# Nanobody variants against an alpha-macroglobulin receptor-binding domain-containing protein

The target is an alpha-macroglobulin receptor-binding domain-containing protein from the gambiae species complex.

Target sequence: MNIRHRFELDLQKQNTNSNNELRLNVCANYVPSLIDSRSNVALVEVTLPSGYVVDHNPISEQTTENPIQNIRILYGGTSVILYYNSMGSERNCFTVSAYKRFKVALKSPAYVVVYDYYETIRSAIEVYEVDKQYVCEICEEEDCPAECKK

Starting nanobody, numbered sequentially along the chain: DVQLVESGGGLVQPGGSLRLSCAASGRTFDIFQMGWFRQAPGKAREFVVAILWFADGNDAVSLEGRFTISRDNAKNTVYLQINSLRPEDTAVYYCASAVEPSFLRPLSVSGFDYWGQGTLVTVSS

The predicted pose of the binder on its target:
């Protein structure tokens, strides 16, 4: 899924020593306009693939100029929300650490979204670590990643 | 579940100020956001102001600058300060909360899961 409006969002899986370990580097930034150079309050939601839960201390902040203001762990560790007072054109990066708690027959979709809390049309969404065919079987037309639309 | 109780409504003169309170109880530890809505007679419920539970000050979004929200996490309470009151501010004011963000619609009525009973504010000379 590569829908982007006024945000950029890049995901990169990091190498790990174990097939049971997930480390995901997430970087987001706002795309300035003539009207404004920074977003309002920005939220970043990271969901995990099926069977994964976050580690204790799951977030490692990689950039310091615009610090994460708060972190909420949801659903017993399968989703995390990060709060920023705002985002500008600087890169706002962090690493999420998680481990596979349960084996699953099929990988489920996982995503990261960044959005402006006050003007939520300003958002970017990226899907990661899922079988693209599996995602295509369960998504709805508008929500399907571009590679699912033939 | 979260229970919300508003207080502080009443009759005030135009140009005055009023402070409403909303006390939350029940499962309050994970409140994500709280806000105020109002409903004038014959009108739809209207957003007034909201605040992210884990943010301070400048994070509030309001209908106009006359409305400010503040919070006291120790008491699980938010306050709505209404300044420069006008007759069109007459309405029932409702406190609302959510424990999870509503994806892409956090500040609409659908972005809030729990509602108080309301407190009446009347502005008349």
């Amino acid at each position: 899924m590569n829908i982007r409006h006024r945000f950029e969002l890049d995901l990169q899986k990091q190498n790990t020593n174990s097939n049971n370990e997930l480390r995901l580097n997430v970087c987001a930034n706002y795309v300035p306009s003539l009207i404004d150079s920074r977003s309002n309050v920005a939220l970043v939601e990271v969901t995990l693939p099926s069977g994964y839960v976050v580690d204790h201390n799951p977030i490692s902040e990689q950039t310091t100029e615009n610090p994460i203001q708060n972190i909420r762990i949801l659903y017993g560790g399968t989703s995390v929300i990060l709060y920023y007072n705002s985002m500008g054109s600087e890169r706002n990066c962090f690493t999420v650490s998680a481990y596979k708690r349960f084996k699953v027959a099929l990988k489920s979709p996982a995503y990261v979204v960044v959005y402006d809390y006050y003007e939520t049309i300003r958002s970017a969404i990226e899907v990661y670590e899922v079988d693209k065919q599996y995602v295509c079987e369960i998504c709805e037309e508008e929500d399907c990643p571009a590679e699912c639309k033939k | 579940d979260v229970q919300l109780v508003e207080s502080g409504g009443g009759l005030v003169q135009p140009g005055g100020s009023l402070r409403l309170s909303c006390a939350a109880s029940g499962r309050t530890f994970d409140i994500f956001q709280m806000g105020w809505f109002r409903q004038a007679p014959g009108k739809a419920r209207e957003f007034v102001v909201a605040i992210l539970w884990f943010a301070d000050g400048n994070d509030a979004v309001s209908l106009e600058g006359r409305f400010t929200i503040s919070r006291d996490n120790a008491k699980n309470t938010v306050y709505l300060q209404i300044n420069s009151l006008r007759p069109e501010d007459t309405a029932v004011y409702y406190c609302a909360s959510a424990v999870e963000p509503s994806f892409l619609r956090p500040l609409s009525v659908s972005g809030f899961d729990y509602w108080g009973q309301g407190t009446l504010v009347t502005v008349s000379s």

The structures here are computed, and every binding effect is a prediction drawn from them rather than a measurement.

## CDR loops around target Y117

Is the CDR3 swap L107R an upgrade on the starting nanobody?

Prediction: Yes, an upgrade. Binder L107 rests against target Y117 and Y118. Arginine keeps the packing on Y117 and adds a hydrogen bond to its backbone, so a long side chain with a polar tip seems to suit this loop. The rest of CDR3 also adjusts: F103 gains contact with target Y115 and S123, while L104 lets go of target Y115 and T120. This variant becomes the reference, the best design so far, on which further swaps are made.

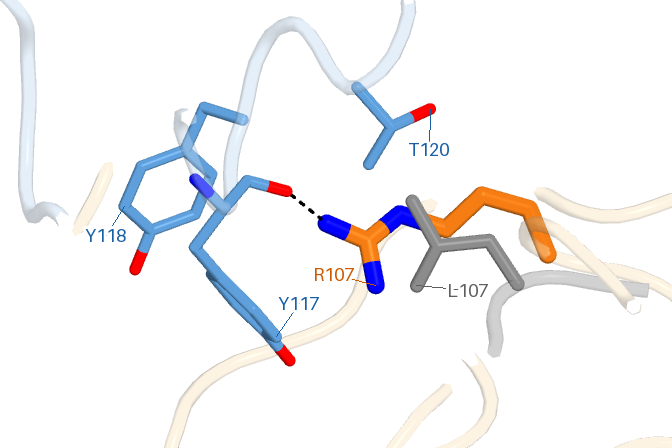
L107R near target Y117, Y118 and T120, with the old binder laid onto the new pose; the old side chain is gray, the new one orange and the target's residues blue. In every panel, a dashed line is a polar contact in that particular model; the description keeps to bonds found in a majority of the models.

Is the CDR2 variant A50M+F54G expected to keep, gain or lose binding?

Prediction: It is likely to lose binding. Methionine at 50 packs against target Y117, which alanine only grazes. However, F54 lies against target N70, R72 and Y83, with a backbone hydrogen bond to N70, and glycine holds none of these contacts. Binder R107 also trades its hold on Y117 for a bond to the backbone of target Y118. Losing the aromatic ring is a plausible cause, though neither swap is tested alone. The reference stays.

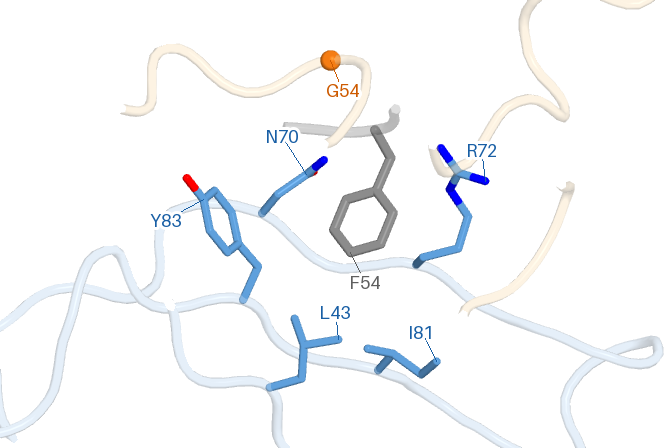
F54G with target L43, N70, R72, I81 and Y83.

How does Q33E+P101I fare against the reference?

Prediction: It fares better. In CDR1, glutamate at 33 preserves glutamine's hydrogen bond to target Y117, and its charge may make it a better partner for the tyrosine hydroxyl. In CDR3, P101 touches target L74 and I81, whereas isoleucine spans I81 and Y117. Next door, binder S102 gains hydrogen bonds to target E45 and Y111, and the F103 backbone gains one to E45. Removing proline may let the loop settle against these strands, but the credit belongs to the pair. Both swaps enter the reference.

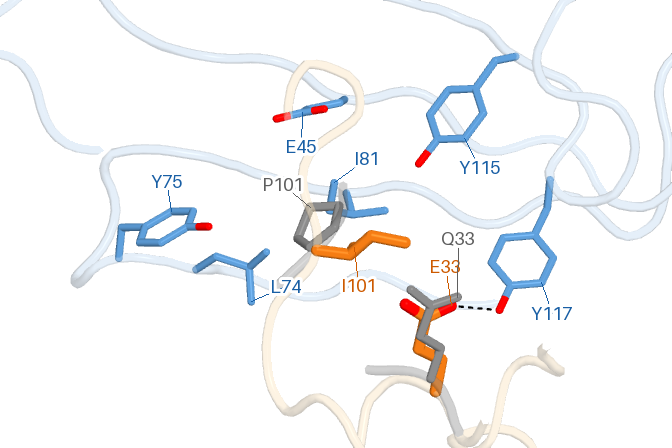
P101I and Q33E with target E45, L74, Y75, I81, Y115 and Y117.

## The margins of the CDR loops

Would F29I in CDR1 leave the nanobody binding any differently?

Prediction: Yes, much more weakly. F29 only brushes target R72, and isoleucine makes no lasting contact, so the direct change explains little. Yet the whole pose shifts: binder F32 leaves target R72 and I81, F54 leaves R72, and W53 moves onto target N70 and R72. The ring at 29 may support the shape of CDR1 from within. The swap is dropped.

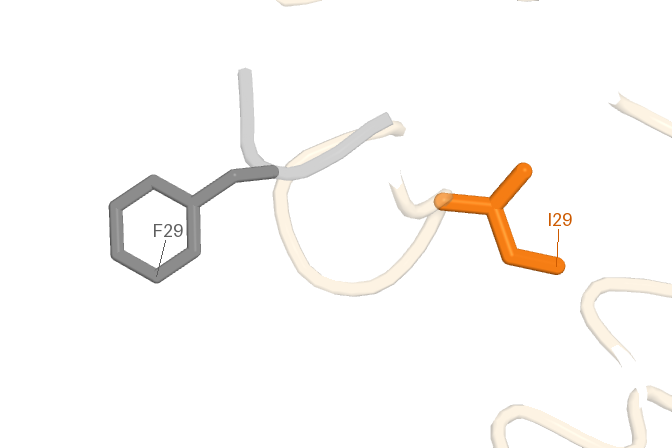
F29I, with the old binder laid onto the new pose and no target residue close enough to be drawn.

Is I51F+E100D an upgrade?

Prediction: No, a large downgrade. I51 in CDR2 hardly reaches target Y117 and Y118, and phenylalanine finds no steady contact. In CDR3, E100 packs on target Y75, while the shorter aspartate hydrogen-bonds to it. Despite that bond, the binder moves, E33 loses its bond to target Y117, and F32 slips from target R72 and I81 to L74. Position 51 usually faces into a nanobody's fold, so extra bulk might distort CDR2, although the two effects cannot be separated. Neither swap is kept.

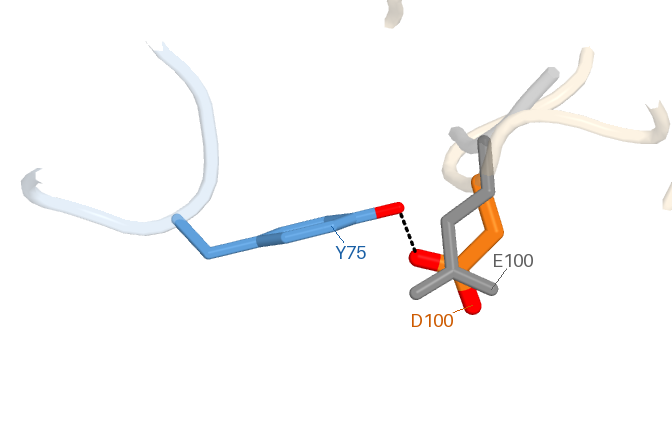
E100D beside target Y75, with the old binder laid onto the new pose.

## CDR3 and its neighbours over the target's strands

Should the CDR3 variant S102G+L104M keep, gain or lose binding?

Prediction: It is likely to keep it. Glycine gives up serine's hydrogen bonds to target E45 and Y111, leaving only faint contact with target E45 and Y115. Methionine packs on Y111 as leucine does, a conservative exchange of hydrophobic side chains. Either the serine bonds contribute little, or other changes offset their loss, such as a regained bond from the binder's F54 backbone to target N70. With no clear gain, the reference stands.

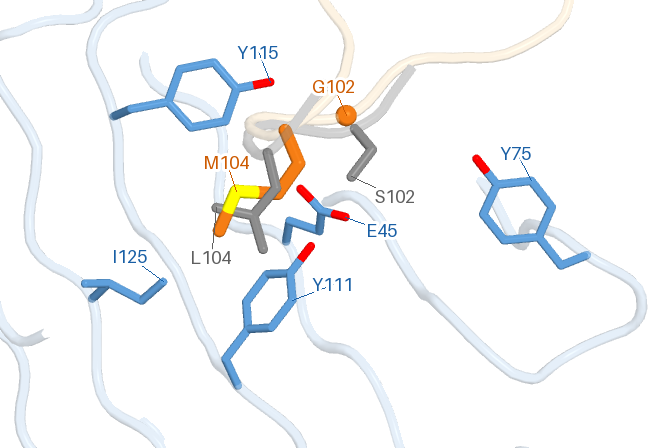
S102G and L104M with target E45, Y75, Y111, Y115 and I125.

How does the CDR1 variant F32R compare with the reference?

Prediction: It fares worse. F32 covers target L43, R72 and I81, and arginine holds on to none of them. Two aliphatic side chains and the stem of an arginine make a good seat for a ring, and probably a poor one for another positive charge. In CDR3, I101 also loses target Y117, and R105 loses its hydrogen bond to target Y75. Phenylalanine stays.

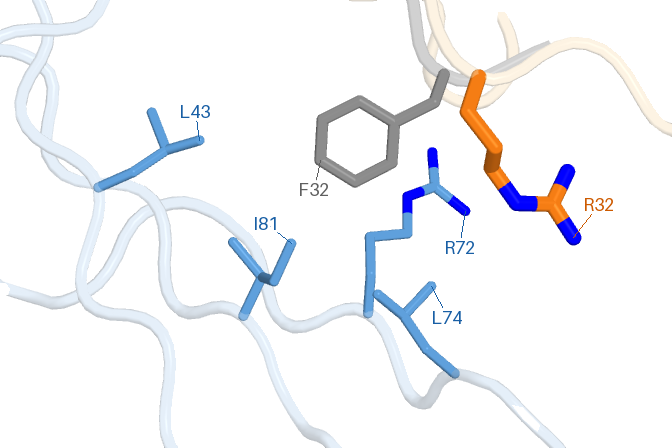
F32R with target L43, R72, L74 and I81.

Would S102P in CDR3 change how the nanobody binds?

Prediction: Yes, it binds far more weakly. Proline forfeits the bonds to target E45 and Y111 and makes no stable contact in return. The losses spread along the binder's loop: I101 comes off target Y117, L104 off target Y111, and R105 off target Y75. The glycine variant lacks the same serine bonds at little apparent cost, so the likelier problem is proline's constrained backbone, which may prevent CDR3 from taking its bound shape. The reference is unchanged.

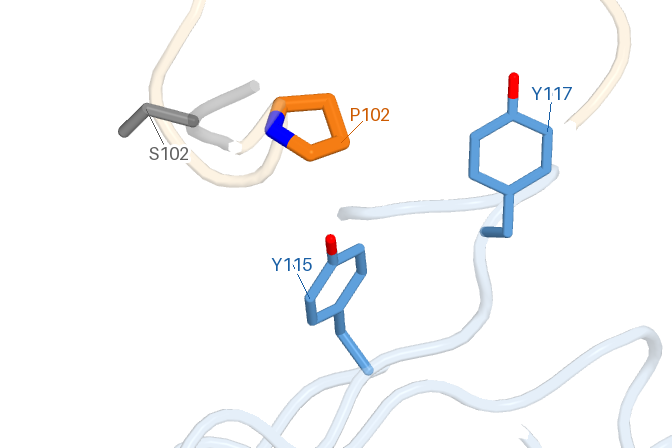
S102P near target Y115 and Y117, with the old binder laid onto the new pose.

Is A55F+S102Q an upgrade?

Prediction: No, a downgrade. In CDR2, A55 scarcely meets target Y83, while phenylalanine packs on target V41. Glutamine at 102 is polar, but it only skims target E45, Y75 and Y115 and reproduces neither serine bond. Binder F32, E100 and L104 lose their packing on target I81, Y75 and Y111, respectively. Position 102 may have room only for a small residue, though the new ring at 55 could also be responsible. Both swaps are set aside.

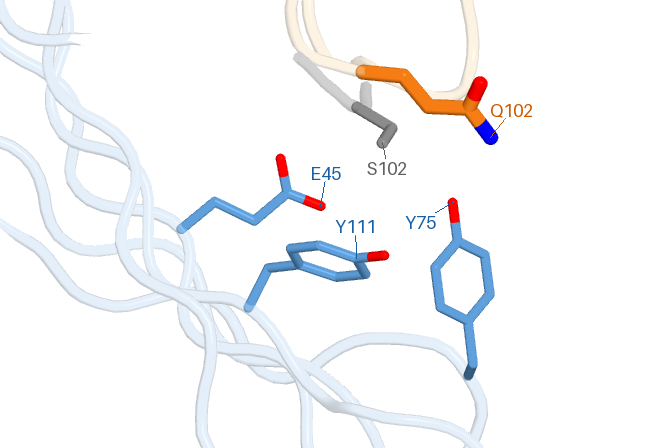
S102Q with target E45, Y75 and Y111.

## The binder's loops near target R72 and Y117

Is D30N+I51E expected to keep, gain or lose binding?

Prediction: It is likely to lose a great deal. In the reference, D30 in CDR1 lightly touches target R72, and I51 in CDR2 lightly touches target Y117 and Y118. The variant has no reliable modelled pose, so its contacts cannot explain the result. Asparagine removes a negative charge near R72, and glutamate may put a charge into the nanobody's core. Either could matter, and neither is carried forward.

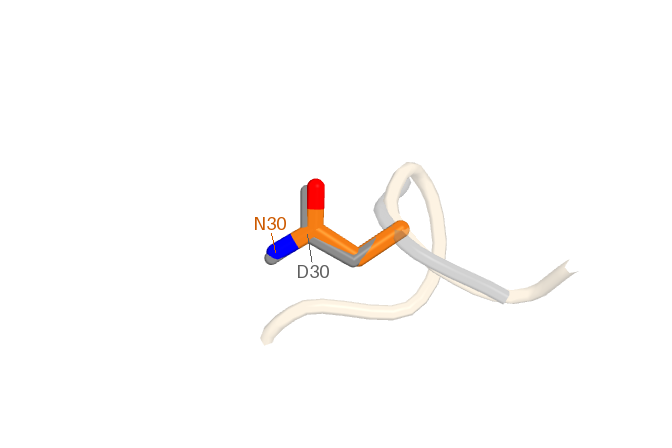
D30N, with the variant laid onto the earlier design's pose and no target residue close enough to be drawn.

How does F54D+R107L fare against the reference?

Prediction: It fares far worse. The pair removes the CDR2 ring that lies on target N70, R72 and Y83, along with the CDR3 arginine that lies on target Y117. No dependable pose emerges. Leucine at 107 is compatible with the starting complex, which casts more suspicion on aspartate: it might pair with R72, but it cannot cover the surface that a ring does. This remains an inference, and the reference holds.

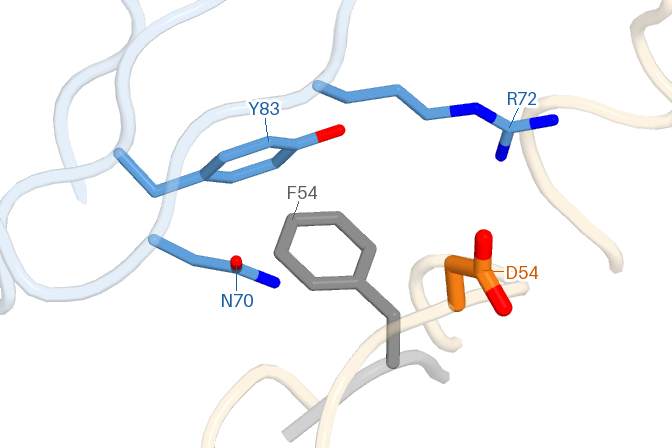
F54D with target N70, R72 and Y83.

## From target T120 across to Y83

Would P106L in CDR3 make any difference to binding?

Prediction: Yes, the nanobody binds more strongly. In the reference, P106 has no steady contact with the target. Leucine reaches target Y115 and T120, plausibly adding hydrophobic packing against the tyrosine ring and the threonine methyl. Binder E100 also gains a hydrogen bond to the backbone of target Y75. The gain comes even though S102 loses its bond to target E45 and R107 its packing on target Y117. This variant becomes the reference.

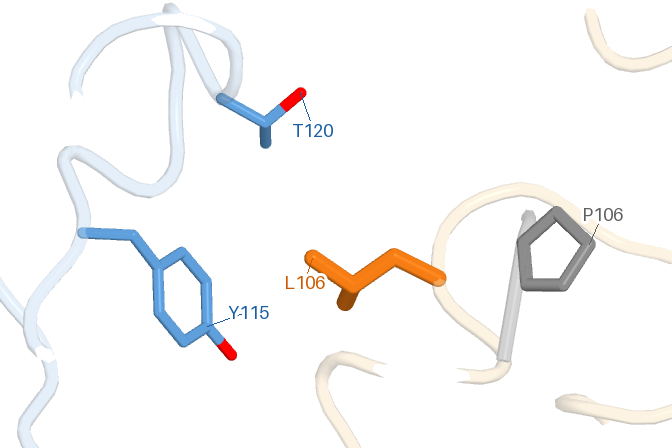
P106L with target Y115 and T120.

Is E33N+F54D an upgrade?

Prediction: No, a steep downgrade. E33 in CDR1 both packs on and hydrogen-bonds to target Y117, while F54 in CDR2 now rests on target N70 and Y83. The variant cannot be placed on the target with confidence, so its new contacts are unknown. Asparagine may be too short to reach Y117, and aspartate again removes the ring. Every variant lacking F54 does worse, though each carries a second swap. Neither change is kept.

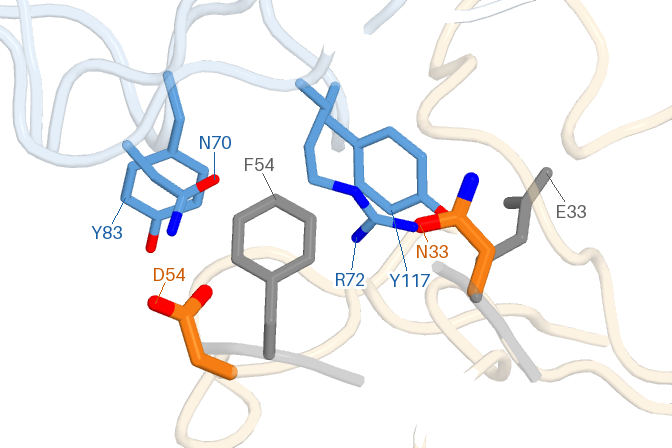
F54D and E33N with target N70, R72, Y83 and Y117, the variant laid onto the earlier design's pose.

Should F32Y+L104N keep, gain or lose binding?

Prediction: It is likely to keep it. Tyrosine at 32 in CDR1 stays on target R72 and I81 but gives up target L43. Asparagine at 104 in CDR3 retains only a trace of leucine's contact with target Y111. In CDR2, D59 picks up target V41, Y83 and Y118 as L52 releases V41 and Y118, which may compensate. Set beside F32R, this suggests that an aromatic ring is what matters at 32. The reference remains as it is.

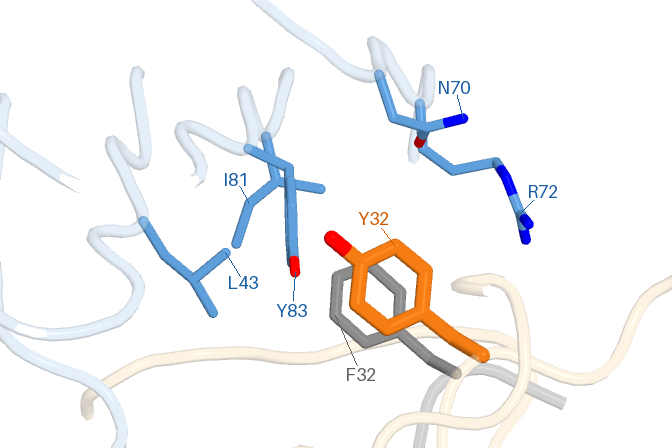
F32Y with target L43, N70, R72, I81 and Y83.

How does the CDR3 variant L106R compare with the reference?

Prediction: It fares about equally. Leucine packs on target Y115 and T120. Arginine loses Y115 but both packs on T120 and hydrogen-bonds to it, while binder I101 loses contact with target Y117. The polar bond may make up for the lost packing, suggesting that reach matters more here than hydrophobicity alone. Leucine is retained.

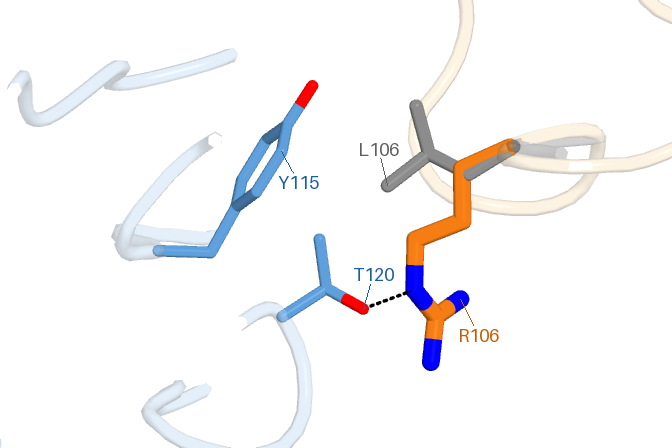
L106R with target Y115 and T120.

## The assembled interface

The best design carries Q33E+P101I+P106L+L107R. It has a confidently modelled interface and is predicted to bind far better than the starting nanobody.

Final sequence: DVQLVESGGGLVQPGGSLRLSCAASGRTFDIFEMGWFRQAPGKAREFVVAILWFADGNDAVSLEGRFTISRDNAKNTVYLQINSLRPEDTAVYYCASAVEISFLRLRSVSGFDYWGQGTLVTVSS

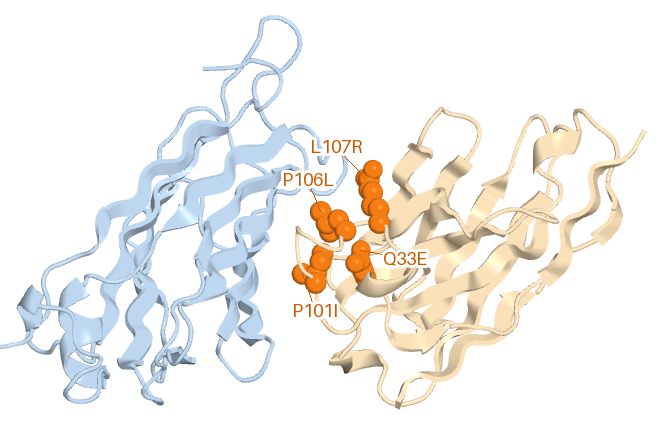
The whole final complex, with the target pale blue, the binder pale orange and the side chains that differ from the start shown as orange spheres.

## What the target wants from a binder

The predictions favor a binder that surrounds target Y117. E33 hydrogen-bonds to it and I101 packs against it, two swaps supported only as a pair, while R107 bonds to its backbone. Binder L52 also packs there and extends to target V41, L43 and Y83.

On the target's strands, the models favor aromatic rings: phenylalanine or perhaps tyrosine at binder position 32 over R72 and I81, and phenylalanine at 54 over N70 and Y83. Binder F103 covers target V113, Y115 and S123, although it is never varied. Position 106 benefits from a side chain that reaches target T120, with leucine and arginine serving about equally. Position 102 appears to prefer a small residue, while 104 seems more forgiving.

The predictions argue against arginine at 32, proline at 102 and isoleucine at 29. Paired swaps also counsel against glycine or aspartate at 54 and against a bulky or charged replacement for I51. F29 and I51 hardly touch the target, but they may hold in place the loops that do.